Client: The target is an ABM domain-containing protein.

Target sequence: MVMSMHWAEATPEQYDTVRDAVRWEEIPAAGGQMHVAWFDAQGLHVTDVWESQQAFETFFAERLAPAIQKAGITGAPDTSFHPLHRRHIAPDVSGAA

Starting binder: GEEEEEEEVLREFARGLDELAAEAARRKAPTPPQEREMREMAAFMMRWMRAGVRRARRRPRRGRRRYLRQFAEFLLRIFPLILRLILQ

Predicted structure:
């Protein structure tokens, strides 16, 4: 499952606050496979790959939503979910960048 | 008009949250602190849905209804998962 998310009101500082609180790089989310995030003039953009939408929703409910609430993020994301067609990762790519 | 449609979306969403909270409470009766947490999370879900309504206003009219439906459905899927965590 591929998830695309756009969060117009989220800032790099708010993203980092949530990342520091949730620690998903140290405590991996069950079923999480890939996470890519970037900022431009239109805010935060995220593309994720998950084993299932249920795995993402469980992680969101249990770990992300509480942290988003505490970080004071008030905007709403534009989110879409798509079937995965193919995933490929270069052989020497691992870990957080 | 559009404002009336938005209020109907919010009322329907609030009803959905209430139904899900009642279902969770029937399965396991909450303590007073747990009831407070459930109310606070429901209030947060409502604030988030209201933010979704504001964001939808920035979209072309053809995409607004679909966006609101999808966002409401997402929040209603995650809310019972949060309630189960609260009621542990």
């Amino acid at each position: 499952m591929v998830m695309s998310m756009h969060w117009a009101e989220a800032t790099p500082e708010q993203y980092d606050t949530v990342r520091d609180a949730v620690r998903w790089e140290e405590i991996p989310a069950a079923g999480g496979q890939m996470h890519v995030a970037w900022f431009d003039a239109q805010g935060l953009h995220v593309t994720d790959v998950w084993e299932s939408q249920q795995a993402f929703e469980t992680f969101f409910a249990e770990r992300l939503a509480p942290a988003i609430q505490k970080a004071g993020i008030t905007g709403a994301p534009d989110t879409s979910f798509h079937p995965l067609h193919r995933r490929h990762i270069a052989p020497d790519v691992s870990g957080a960048a | 008009g559009e404002e009336e449609e938005e209020e109907e979306v919010l009322r329907e969403f609030a009803r959905g949250l209430d139904e899900l909270a009642a279902e969770a409470a029937r399965r396991k009766a909450p303590t007073p602190p747990q009831e407070r947490e459930m109310r606070e999370m429901a209030a947060f879900m409502m604030r988030w849905m209201r933010a979704g309504v504001r964001r939808a206003r920035r979209r072309p009219r053809r995409g607004r209804r679909r966006y609101l439906r999808q966002f409401a459905e997402f929040l209603l899927r995650i809310f019972p998962l949060i309630l189960r965590l609260i009621l542990q």

Consultant: All structures and outcomes here are computed predictions, untested by experiment.

Client: Does Met41→Tyr/Trp48→Met/Ala51→Ser in the binder give the target a stronger partner?

Consultant: Yes, a stronger predicted partner, and it becomes the reference, the design we build on and compare against. All three changes lie in helix 2. Tyr41 rests against target Pro66 and Gln69, where methionine only grazed Gln69. Met48 touches target Ala76 and Pro77, giving up tryptophan's contacts with Trp7, Phe60 and Ile68 and its hydrogen bond to the Gly75 backbone. Ser51, like alanine, sits against target Gly75. This candidate alone cannot show which change helps.

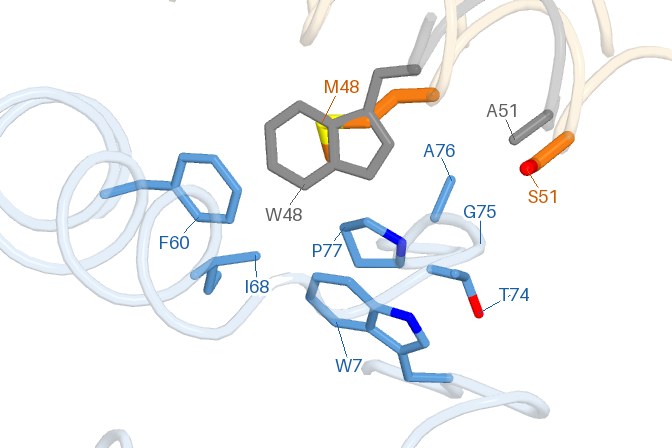
Trp48→Met and Ala51→Ser near target Trp7, Gly75, Ala76 and Pro77, with old side chains gray, new ones orange and target residues blue. Dashes in these pictures mark polar contacts in a single prediction; some don't hold up in repeat predictions, and the text doesn't count them.

Client: Glu35→Ala/Met48→Tyr/Ile82→Ala: good idea or bad idea for binding?

Consultant: Bad idea; predicted binding drops sharply. Position 35 has no steady target contact either way. Tyr48 trades target Pro77 for Trp7 and Phe60, while Ala82 nearly loses target Ala61. Binder Tyr41 and Phe44 also lose packing, so the cause is unclear.

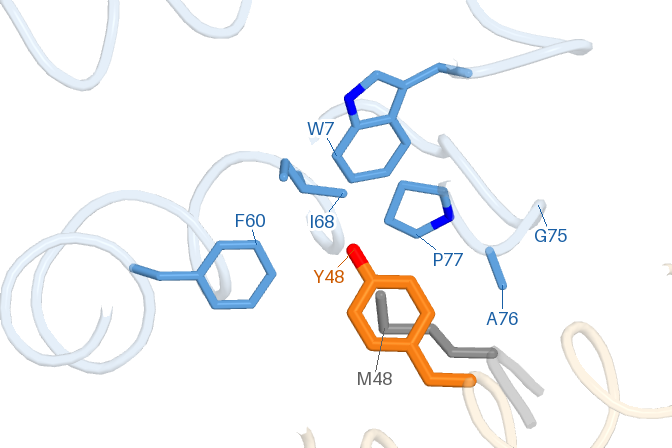
Met48→Tyr near target Trp7, Phe60, Ala76 and Pro77.

Client: Gain, loss or no change from Tyr41→Glu?

Consultant: A predicted loss. The ring covered target Pro66 and Gln69, whereas glutamate only brushes Gln69. A charged side chain is probably a poor match for proline's nonpolar ring.

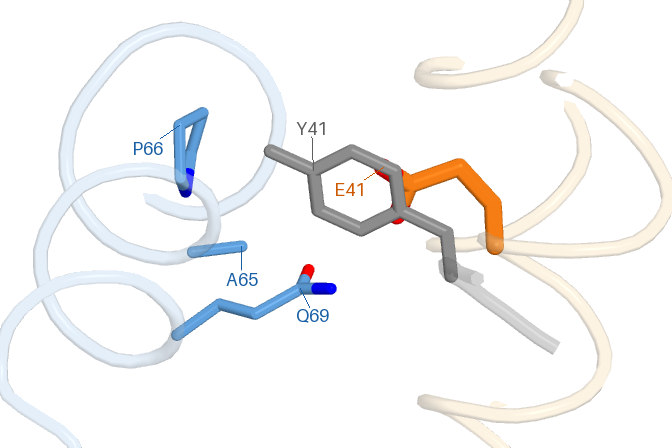
Tyr41→Glu beside target Ala65, Pro66 and Gln69.

Client: Does Arg55→Lys make a stronger partner than the reference?

Consultant: No, a weaker one in the prediction. This helix 2 residue keeps its hydrogen bond to the target's Ala76 backbone but loses contact with Asp78. The charge is unchanged, so arginine's longer reach and broad tip may matter.

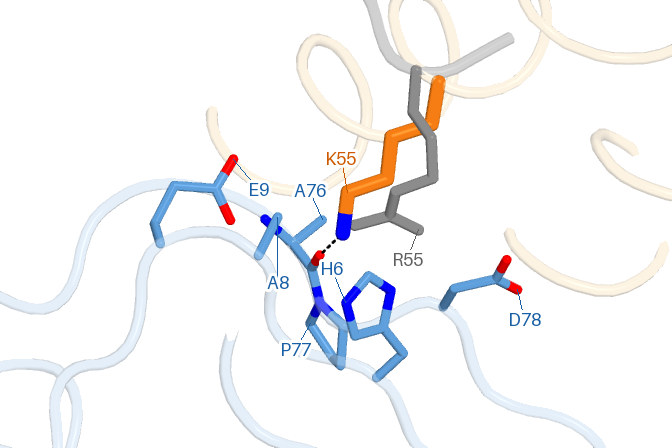
Arg55→Lys near target Ala76, Pro77 and Asp78.

Client: Is Phe44→Ile a good or bad idea?

Consultant: A bad one; modelled affinity falls steeply. From helix 2, phenylalanine spans Ala65, Ile68 and Gln69 on a target helix. Isoleucine keeps only Gln69, suggesting that being hydrophobic is not enough without reach.

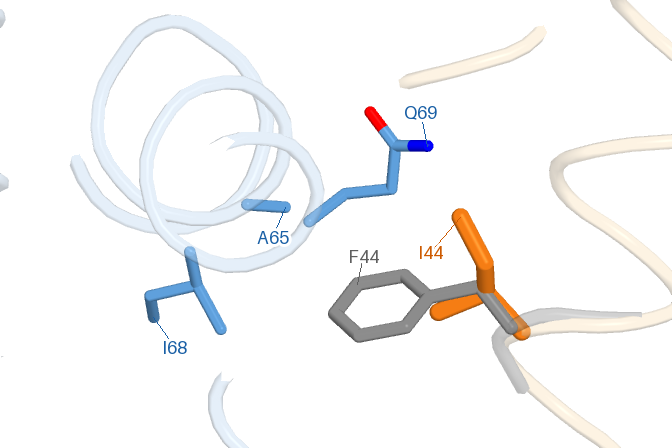
Phe44→Ile facing target Ala65, Ile68 and Gln69.

Client: Gain, loss or no change from Phe44→Met?

Consultant: A predicted gain, making this the reference. Methionine keeps target Ala65, Ile68 and Gln69, and its flexible chain may fit them more comfortably than a ring. Elsewhere, binder Tyr41 picks up target Ala65, binder Met48 reaches target Trp7, and binder Tyr67 hydrogen-bonds to target Asp78.

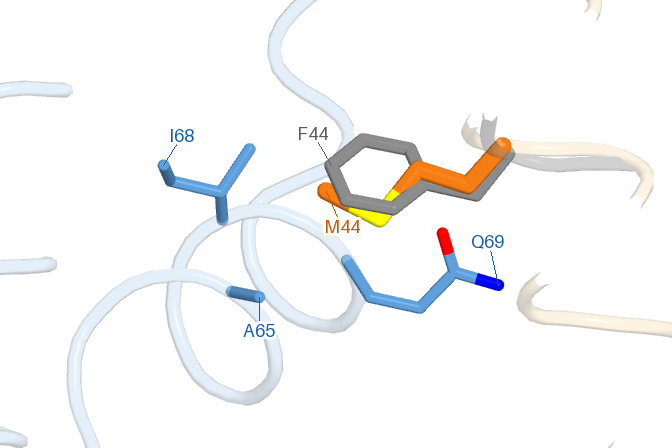
Phe44→Met facing target Ala65, Ile68 and Gln69.

Client: Would Leu75→Phe give the target a stronger partner?

Consultant: Yes, it is predicted to, and it becomes the reference. Leucine at this helix 3 site made no steady target contact; phenylalanine reaches Pro77 in a target loop. Aromatic rings often pack well against proline, which may explain the gain. Binder Ser51 also gains a hydrogen bond to target Glu9.

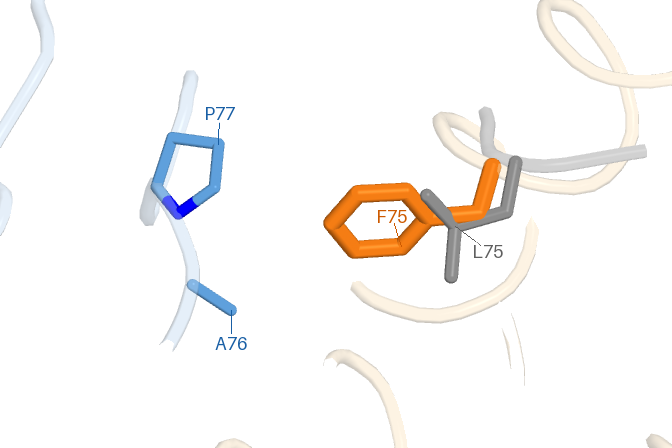
Leu75→Phe near target Ala76 and Pro77.

Client: Leu85→Pro: good or bad for binding?

Consultant: Neither, really. Predicted binding holds steady, and the reference keeps leucine. Contact with target Glu62 disappears, so it seems dispensable. Proline usually disrupts helices, but may be tolerated this near the end of helix 3.

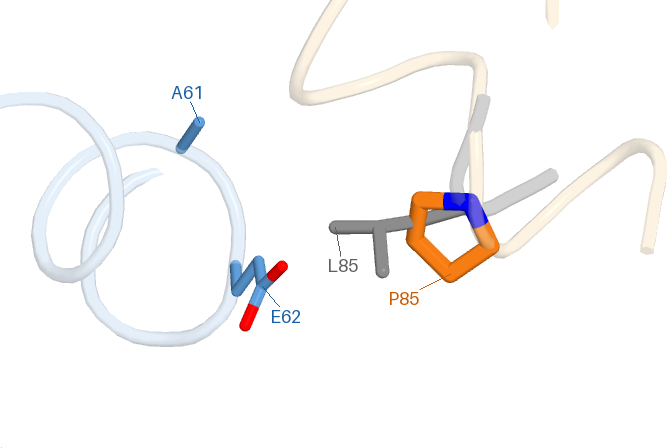
Leu85→Pro beside target Ala61 and Glu62.

Client: Gain, loss or no change from Met48→Arg?

Consultant: A large computed loss. Arginine hydrogen-bonds to the target backbone at Ile73 and Gly75 but abandons Trp7 and Pro77. Binder Tyr41 and Met44 lose packing too. The new bonds apparently cannot repay the cost of placing a charge in largely nonpolar surroundings.

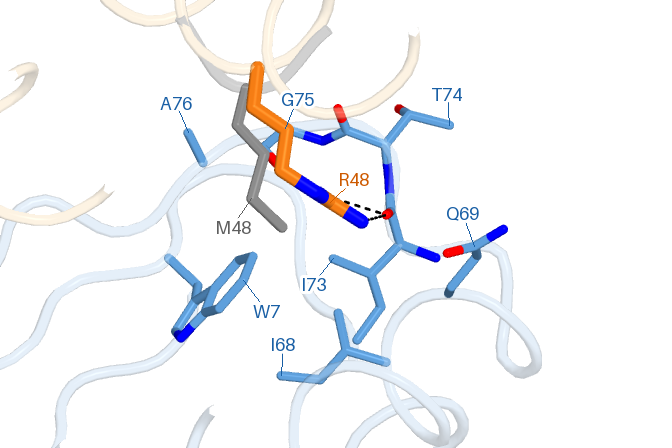
Met48→Arg among target Trp7, Ile73, Gly75 and Ala76.

Client: Does the target get a stronger partner with Phe74→Thr?

Consultant: No, a far weaker one is predicted. From helix 3, phenylalanine nestles among target Phe56, Phe60, Thr79 and Phe81. Threonine merely skims target Glu57, probably leaving that aromatic patch unfilled.

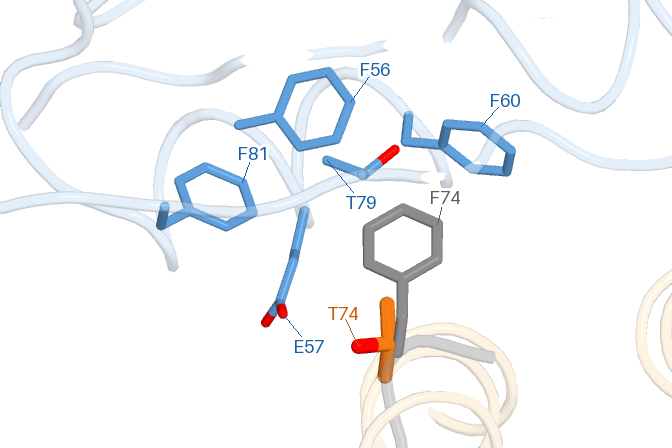
Phe74→Thr among target Phe56, Glu57, Phe60, Thr79 and Phe81.

Client: Met44→Val: good idea or bad?

Consultant: Bad; expected binding drops a long way. Valine touches target Gln69 but misses Ala65 and Ile68, just as isoleucine did. Both branch close to the backbone and seem too short for this site.

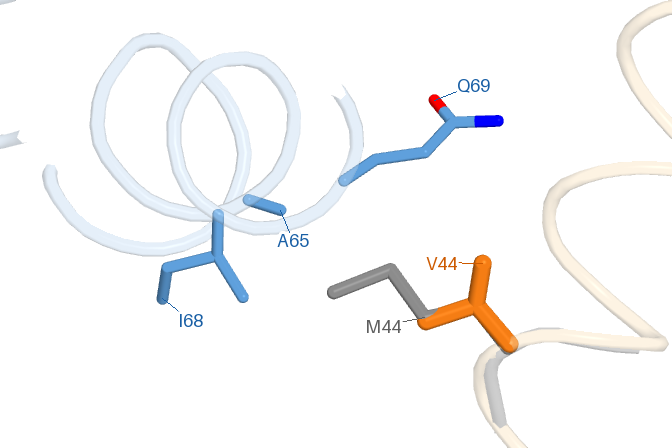
Met44→Val facing target Ala65, Ile68 and Gln69.

Client: Gain, loss or no change from Ile82→Ala alone?

Consultant: No predicted change, so the reference stands. This helix 3 position loses target Ala65 and most of its contact with Ala61, which binder Tyr41 now engages. That hints that Met48→Tyr drove the earlier three-change loss, although the reference differed then.

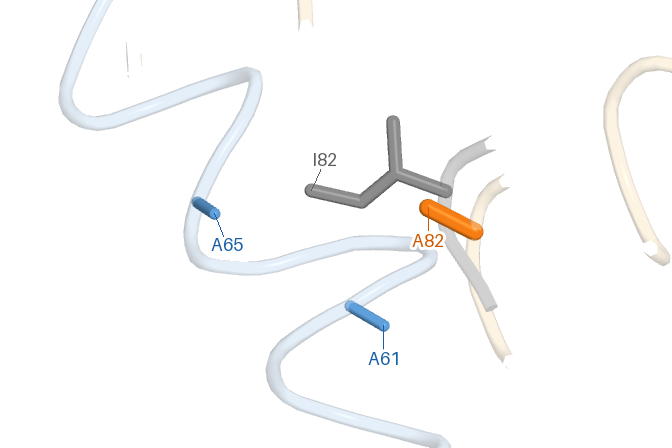
Ile82→Ala beside target Ala61 and Ala65.

Client: Is the Tyr41→Val candidate a stronger partner than the reference?

Consultant: No, a weaker one as modelled. Tyrosine lies across target Ala65, Pro66 and Gln69, while valine makes no lasting contact. Nearby, binder Met44 loses packing and binder Arg47 loses its hydrogen bond to target Gln69, so the ring may also steady its neighbours.

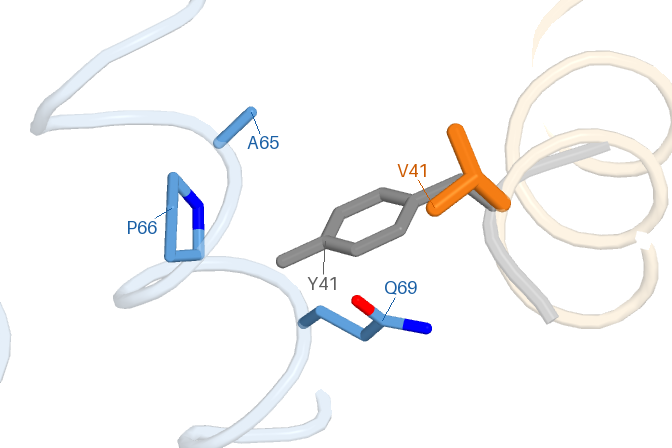
Tyr41→Val beside target Ala65, Pro66 and Gln69.

Client: Ile78→Val: good idea or bad idea?

Consultant: Neither; computed binding stays level, and isoleucine is retained. Valine reaches the same target residues from helix 3, namely Glu57, Phe60 and Ala61, so the extra carbon appears to add little.

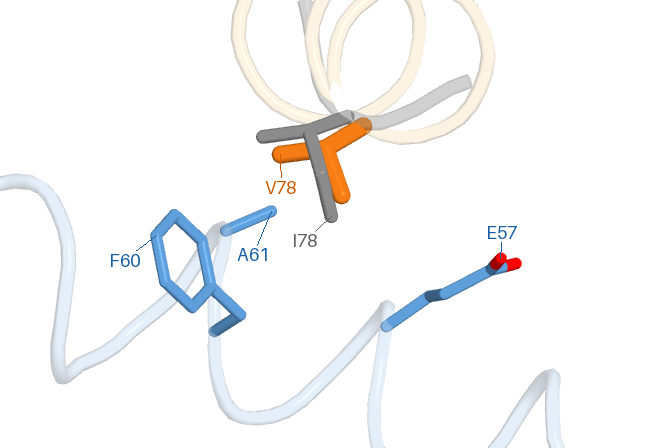
Ile78→Val near target Glu57, Phe60 and Ala61.

Client: Gain, loss or no change from Glu40→Ser/Tyr41→Ile/Leu81→Asn?

Consultant: A heavy predicted loss. In helix 2, Ser40 hydrogen-bonds to target Gln69, which glutamate only grazed, but Ile41 gives up target Ala65 and Pro66. In helix 3, Asn81 scarcely meets target Glu57 and Ala61, where leucine sat snugly. Lost packing probably outweighs the new bond, though no single change can be blamed.

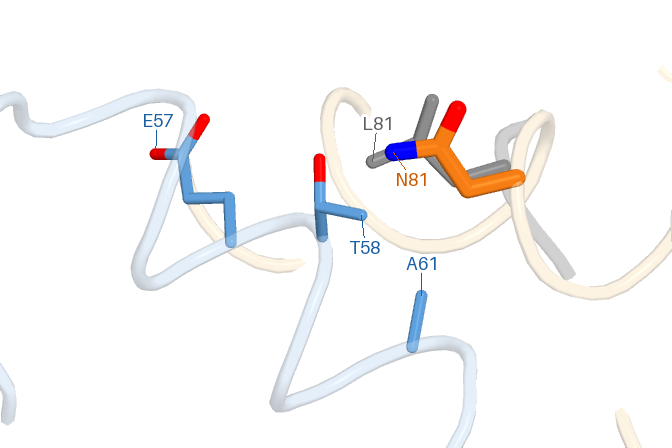
Leu81→Asn near target Glu57, Thr58 and Ala61.

Client: Does Tyr41→Met give the target a stronger partner?

Consultant: No, the prediction is a weaker one. Restoring the starting residue keeps target Ala65 and Gln69 but loses Pro66, with no contacts altered elsewhere. This suggests that tyrosine contributed to the first candidate's gain.

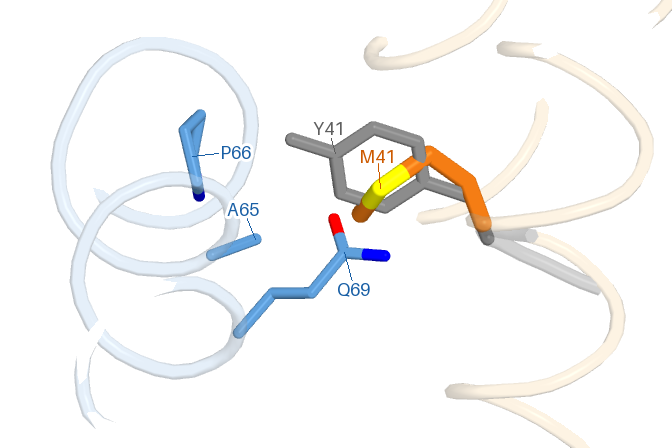
Tyr41→Met beside target Ala65, Pro66 and Gln69.

Client: Tyr41→Leu: good or bad for binding?

Consultant: Bad; predicted affinity falls sharply. Leucine holds none of tyrosine's target contacts, and binder Met44 and Arg47 lose contacts as they did with valine. The contacts do not explain why leucine fares worse than valine.

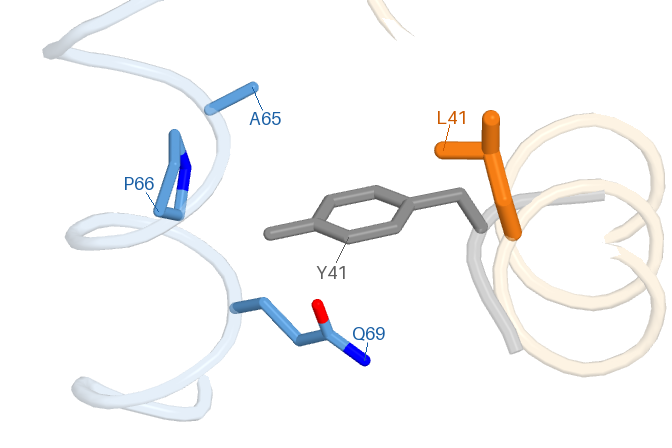
Tyr41→Leu beside target Ala65, Pro66 and Gln69.

Client: Which design is best overall?

Consultant: The one carrying Met41→Tyr/Phe44→Met/Trp48→Met/Ala51→Ser/Leu75→Phe. It is predicted to bind far better than the start, with a confidently modelled interface.

Final sequence: GEEEEEEEVLREFARGLDELAAEAARRKAPTPPQEREMREYAAMMMRMMRSGVRRARRRPRRGRRRYLRQFAEFFLRIFPLILRLILQ

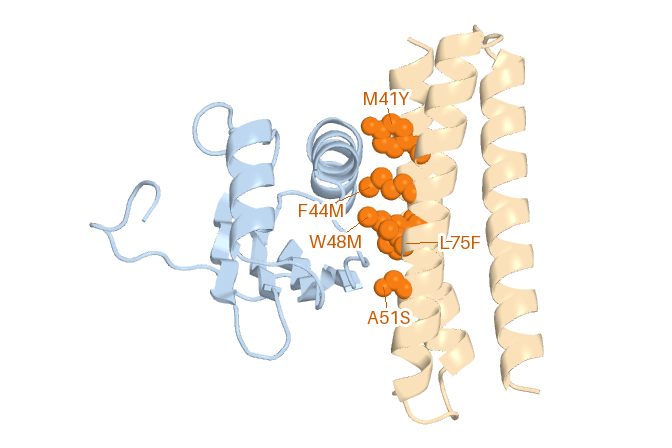
The whole final complex, with the target pale blue, the binder pale orange and side chains that differ from the start as orange spheres.

Client: What does this target want from a binder?

Consultant: The predictions favor side chains with enough reach to cover its nonpolar patches. On binder helix 2, that means tyrosine at 41 over target Pro66, flexible methionine at 44 against target Ala65 and Ile68, and methionine at 48 by target Trp7 and Pro77. Arginine is preferred to lysine at 55, near target Asp78. On helix 3, they favor phenylalanine at 74 in the target's aromatic patch and at 75 against target Pro77.

Binder positions 78, 82 and 85 look more forgiving, each accepting a smaller residue. The predictions argue against short, branched side chains at 41, 44 and 74, against glutamate at 41 or arginine at 48, and against trading broad packing for extra hydrogen bonds.